Researcher: The target is a Cu-Zn superoxide dismutase from the PVC group of bacteria, and the binder is a 64-residue minibinder.

Target sequence: MLKLQNKYLSFITIAFLSAQLAFTAESAVAEAKNVKSAKSVLHATKGNNVSGTVTFTAVEGGVHIVADLEGLTPGDHGFHIHEFGDCSAADGSSAGGHYNPTKKKHGGPDSPERHVGDFGNITADAEGKAHYDRVDHVIELNGVYSIVGHSVVIHAKADDLVSQPTGDSGARVACGVIEAE

Starting design: MLTPKGLETLQRHVAQSLARLAIFAAEVIEKGLEPTPAIEAYFDFYFAQFERQREHLQRRLREQ

Where does the binder sit?

Modeller: Its two helices lie against the target's helical N-terminal region and its loops around Asp86 and Val144. The structures, and every effect on binding, are computed predictions rather than measurements.

Researcher: The first trial makes the changes R20E, A26I and Y42F. The binder's Arg20 hydrogen-bonds to the target's Ser146 and Val148 backbone, Ala26 has no steady contact, and Tyr42 rests on target Val144. What happens?

Modeller: The set is predicted to be severely damaging and is dropped. Glu20 only grazes target Gly143, and neither Ile26 nor Phe42 holds a contact. Losing arginine's hydrogen bonds is a plausible cause, since glutamate is shorter and cannot donate them.

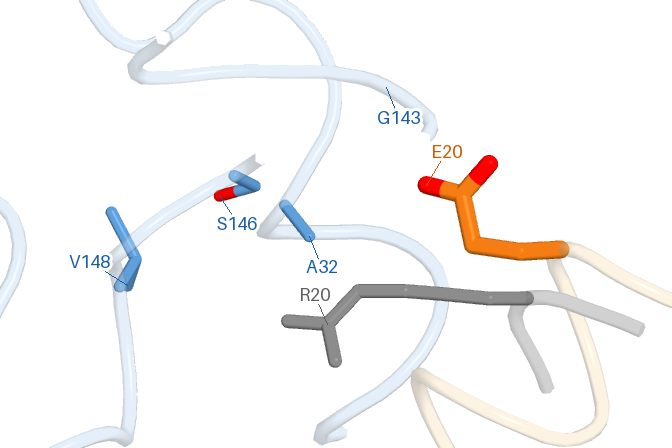
R20E beside target Gly143, Ser146 and Val148, with the old side chain gray, the new one orange and target residues blue. Each close-up shows one of several predicted models, with close polar atoms joined by dashes; the description keeps to bonds found in a majority of the models.

Researcher: What about F43L, where the binder's Phe43 lies against target Tyr8?

Modeller: The modelled interface improves, making this the best design so far. Leu43 only brushes Tyr8, so added contact is not the explanation; the smaller side chain may simply fit more easily.

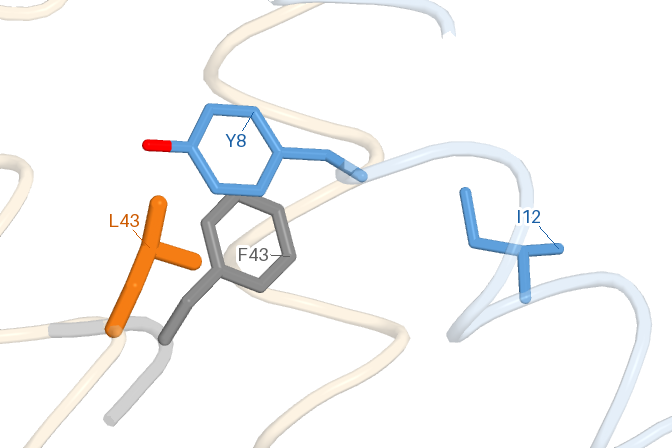
F43L with target Tyr8 and Ile12.

Researcher: And I29E? In this design, the binder's Ile29 has no steady target partner.

Modeller: It is predicted to be neutral and is not kept. Glu29 just reaches target Leu2, probably too lightly to matter.

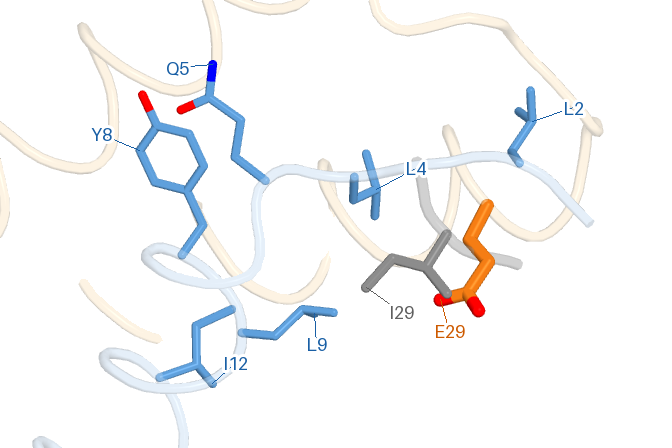
I29E with target Leu2, Leu4 and Gln5.

Researcher: How does L21Y fare, replacing a leucine that sits against target Phe11?

Modeller: It underperforms in silico, so leucine stays. Tyr21 still meets Phe11 and adds a hydrogen bond to the target's Lys7 backbone, so the contacts don't explain the loss.

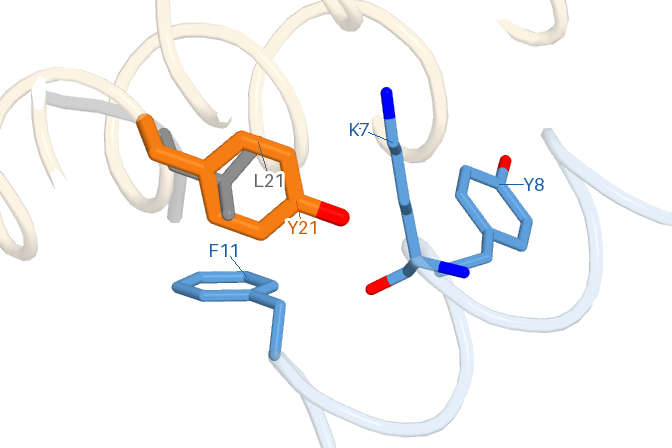
L21Y with target Lys7, Tyr8 and Phe11.

Researcher: Now A26I and Y42F come with H56I. Ala26 lacks a steady partner, Tyr42 touches target Val144, and His56 lies against target Phe84 and hydrogen-bonds to Asp86.

Modeller: The modelled interface deteriorates sharply, and the set is discarded. The binder can no longer be placed with confidence. Isoleucine cannot make histidine's hydrogen bond, which may matter, but A26I and Y42F also featured in the first trial and remain suspects.

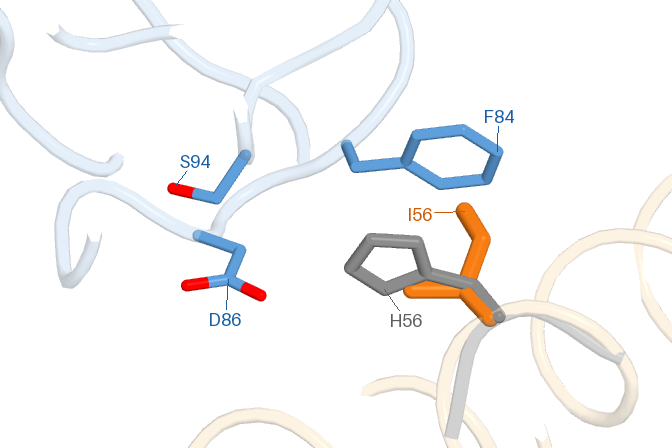
H56I laid onto the earlier design's pose, with target Phe84, Asp86 and Ser94.

Researcher: What of P35M, F45H and F47A? Pro35, in the binder's loop, touches target Leu4, Phe45 meets target Pro101 and Tyr145, and Phe47 grazes target Phe11.

Modeller: Together they are predicted to be beneficial, and all are carried forward. Met35 and His45 keep those partners, His45 adds a hydrogen bond to the target's Val144 backbone, and Ala47 nestles against target Tyr8 and Phe11. The binder's Asp44 also gains a hydrogen bond to Tyr8. A polar ring at 45 and less bulk at 47 may seat the second helix better.

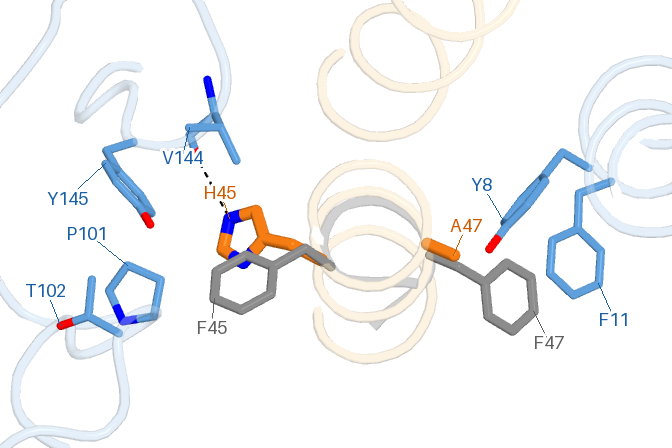
F45H and F47A with target Tyr8, Phe11, Pro101, Val144 and Tyr145.

Researcher: Next come L2H, L43Y and H45Y. The binder's Leu2 skims target Asp86 and Ser88, Leu43 now contacts target Leu4 and Tyr8, and His45 has that backbone bond.

Modeller: This underperforms badly in silico and is set aside. His2 has no steady contact, Tyr43 moves to target Lys7 and Phe11, and Tyr45 touches Val144 without the hydrogen bond. The whole binder shifts, perhaps to accommodate the larger rings.

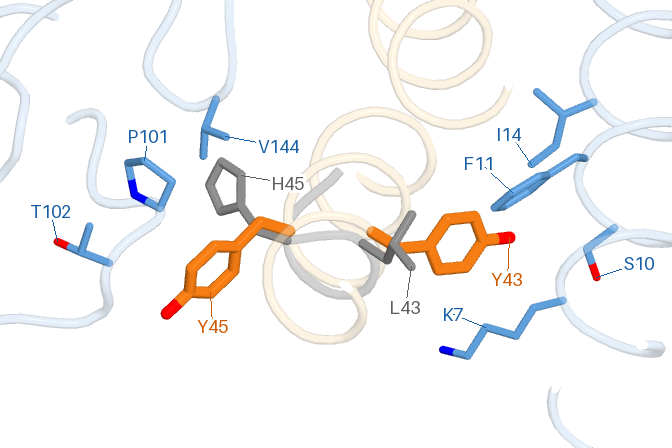
H45Y and L43Y with target Lys7, Phe11 and Val144.

Researcher: And R12Y, H13Q and R60S? Arg12 forms a salt bridge with target Glu179, His13 rests on target Gly85 and Gly149, and Arg60 pairs with target Asp86 while hydrogen-bonding to Ser88.

Modeller: They are predicted to be strongly deleterious and are not adopted. Tyr12 hydrogen-bonds to target Glu31, and Gln13 to both glycine backbones, but Ser60 hardly reaches Asp86. The new bonds apparently cannot make up for the lost salt bridges.

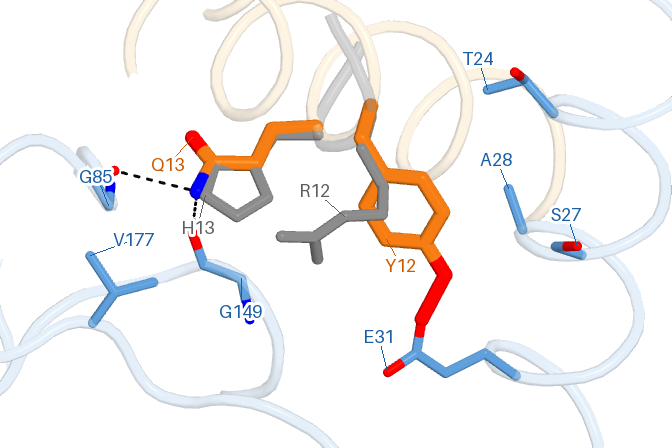
H13Q and R12Y with target Glu31, Gly85 and Gly149.

Researcher: How about G6E, I29E and Y42K? The binder's Gly6 and Ile29 have no steady contacts, while Tyr42 leans on target Val144.

Modeller: The combination outperforms in silico and becomes the best design so far. Glu6 meets target Ser88, Glu29 contacts target Met1 and Leu4 and hydrogen-bonds to the Met1 backbone, and Lys42 retains Val144. The wider footprint may help, though I29E alone was neutral earlier and no single change can take the credit.

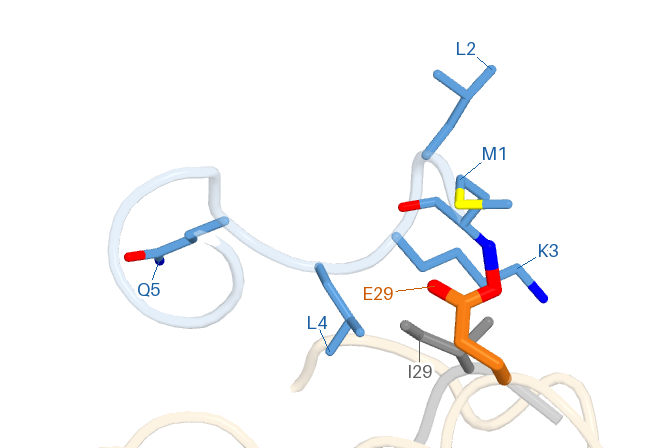
I29E with target Met1 and Leu4.

Researcher: Then A22L, Q53N and Q58E. Ala22 lightly touches target Ile12, Gln53 skims target Glu83, Phe84 and His150, and Gln58 has no steady partner.

Modeller: The predicted effect is highly damaging, so none is kept. With no reliable placement of the binder, there are no new contacts to read. Crowding by the larger Leu22 is one possibility.

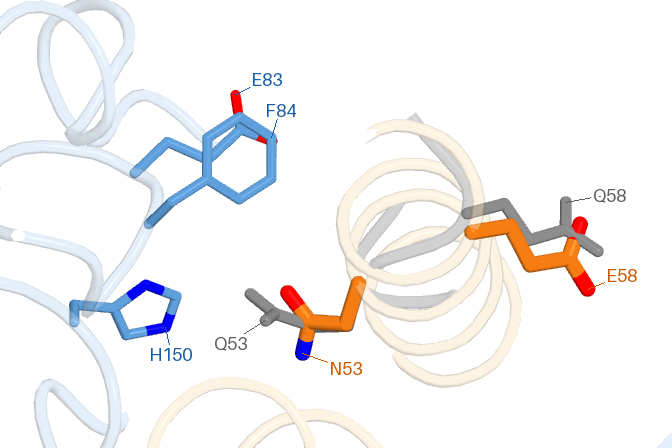
Q53N and Q58E laid onto the earlier design's pose, with target Glu83, Phe84 and His150.

Researcher: What follows from E6Q, L43V and A47T? Glu6 touches target Ser88, Leu43 target Tyr8, and Ala47 both Tyr8 and Phe11.

Modeller: They are predicted to be tolerated, without gain, and are not retained. Gln6 keeps Ser88, Val43 switches to Phe11, and Thr47 loses steady contact. The binder's Met35 picks up Tyr8, which may compensate.

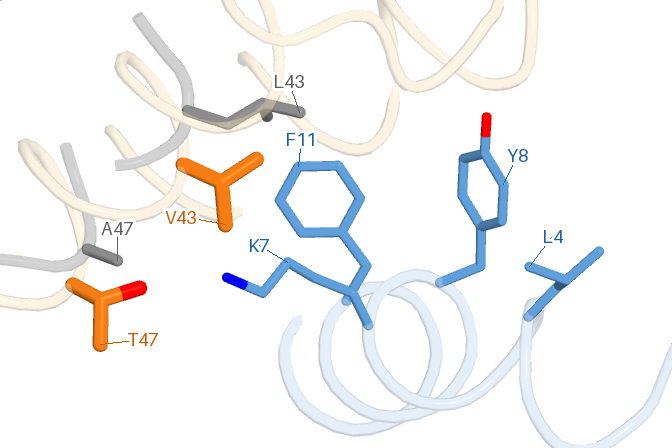
L43V and A47T with target Tyr8 and Phe11.

Researcher: Consider R12K, R20V and H45M. Arg12 pairs with target Glu179, Arg20 contacts target Ala32 and bonds to the Val148 backbone, and His45 sits on target Val144.

Modeller: The modelled interface deteriorates greatly, and the design stays as it was. Lys12 pairs with target Glu31 instead, Val20 scarcely reaches Ala32, and Met45 lies against target Pro101, Val144 and Tyr145. Losing the arginines' original partners probably outweighs that added packing.

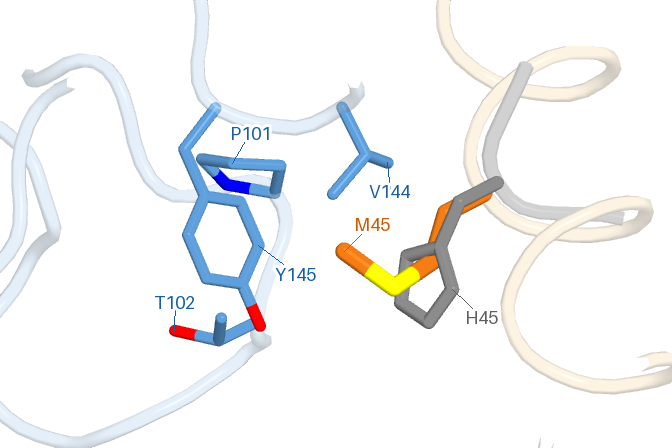
H45M with target Pro101, Val144 and Tyr145.

Researcher: L21Y returns on the best design so far, with Leu21 still against target Phe11. What happens here?

Modeller: This time it is predicted to be neutral, and leucine remains. Tyr21 contacts target Phe11 and Ile12 and hydrogen-bonds to the Tyr8 backbone. Its effect seems to depend on the surrounding design, though it helps in neither setting.

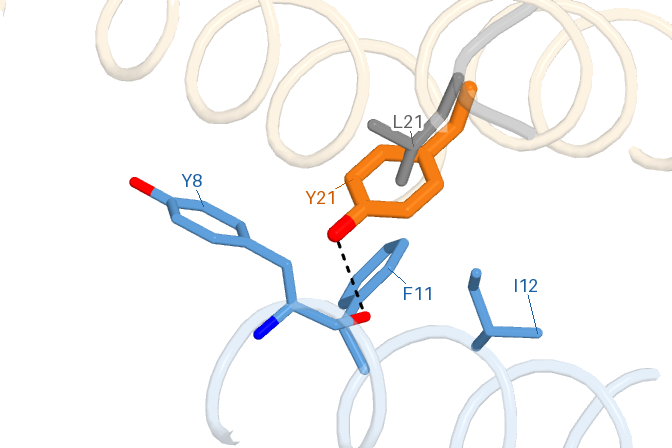
L21Y with target Tyr8, Phe11 and Ile12.

Researcher: And R20Q, E29A and Y46K? Arg20 holds target Ala32 and Val148, Glu29 holds target Met1 and Leu4, and Tyr46 covers target Gly143 and Val144, bonding to the latter's backbone.

Modeller: The variant underperforms in silico and is dropped. Gln20 makes only glancing contacts, Ala29 brushes target Gln5, and Lys46 keeps the Val144 bond but loses Gly143. Since position 29 was indifferent when changed alone, Arg20 or Tyr46 seems the likelier loss.

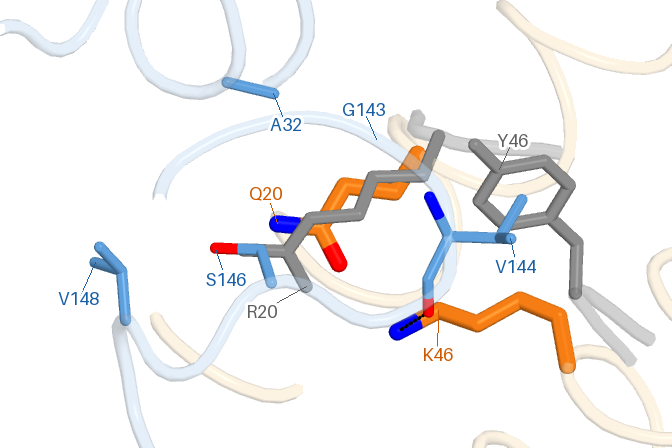
R20Q and Y46K with target Ala32, Gly143, Val144 and Val148.

Researcher: What about I23L, E51Q and R59V? Ile23 lies against target Ala32 and Lys33, Glu51 against target Phe11, and Arg59 grazes target Phe84.

Modeller: They are predicted to be very deleterious and are left behind. Leu23 adds target Val29, Gln51 keeps Phe11, and Val59 has no steady contact. The binder's His13 loses its hydrogen bond to the target's Gly149 backbone, but the contacts hardly explain so large a drop.

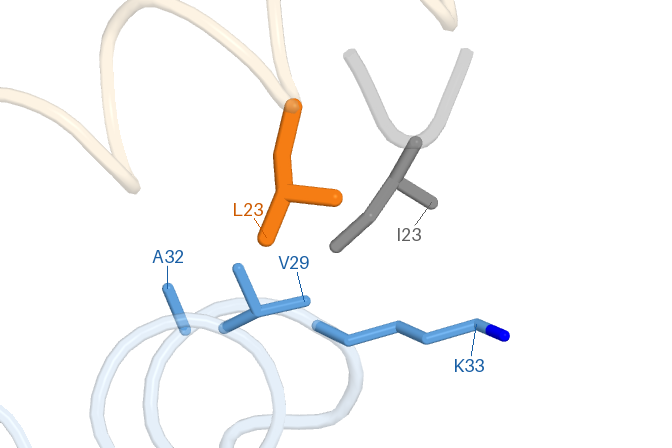
I23L with target Val29, Ala32 and Lys33.

Researcher: E29V replaces the glutamate that touches target Leu4 and bonds to the Met1 backbone. How does it do?

Modeller: The modelled interface holds about level, and Glu29 stays. Val29 only skims Leu4, suggesting that the bond to the target's very tip contributes little.

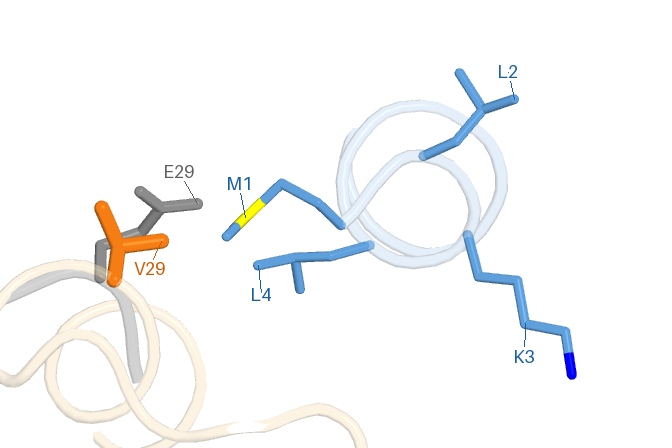
E29V with target Met1 and Leu4.

Researcher: And I23V, at the isoleucine beside target Ala32 and Lys33?

Modeller: It performs about the same in silico and is not taken up. Val23 keeps Lys33 and trades Ala32 for target Val29, apparently an even exchange of hydrophobic contact.

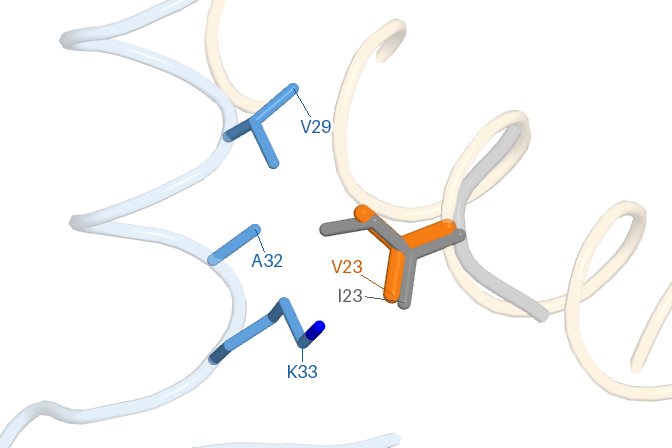
I23V with target Val29, Ala32 and Lys33.

Researcher: How do E6H, R20D and R60V fare? Glu6 touches target Ser88, Arg20 engages target Ala32 and Val148, and Arg60 bonds to target Asp86 and Ser88.

Modeller: They are predicted to be severely damaging and are rejected. His6 keeps Ser88, but Asp20 and Val60 merely graze Ala32 and Asp86, respectively. The binder's Gln16 and Ile23 lose contacts too. Removing both arginines' polar bonds is the likely cause.

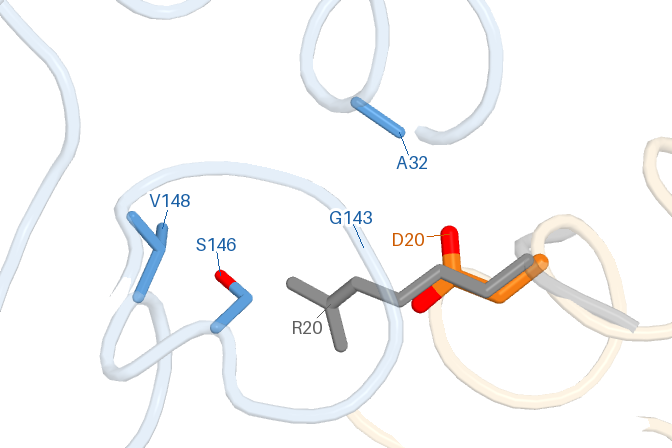
R20D with target Ala32, Ser146 and Val148.

Researcher: Which design is best overall?

Modeller: The one carrying G6E, I29E, P35M, Y42K, F43L, F45H and F47A, which far outperforms the start in silico.

Final design: MLTPKELETLQRHVAQSLARLAIFAAEVEEKGLEMTPAIEAKLDHYAAQFERQREHLQRRLREQ

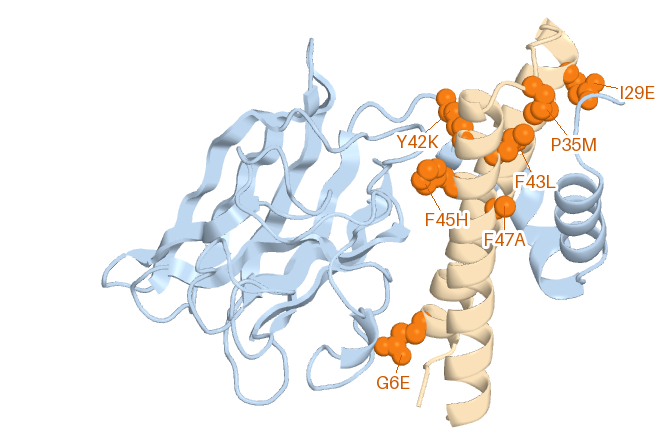
The final complex, with the target pale blue, the binder pale orange and side chains that differ from the start as orange spheres.

Researcher: So what does this target want from a binder?

Modeller: The predictions favor arginine at binder position 20, reaching the target's Val148 backbone, and at 12 and 60, pairing with target Glu179 and Asp86. Every trial replacing one of these fares worse, though always alongside other changes. With the same caveat, they favor keeping hydrogen-bonding rings: His56 at target Asp86 and Tyr46 at target Val144.

Facing the target's Tyr8 and Phe11, they favor modest side chains. Leucine at binder position 43 is the only improvement isolated by a single change, while Ala47 arrives in a favorable group with Met35 and His45. Position 29 accepts isoleucine, glutamate or valine, and 23 accepts valine. The predictions argue against shortening the three arginines, against tyrosines at 43 and 45 together, and against assuming that an extra hydrogen bond, like that of Tyr21, makes a better design.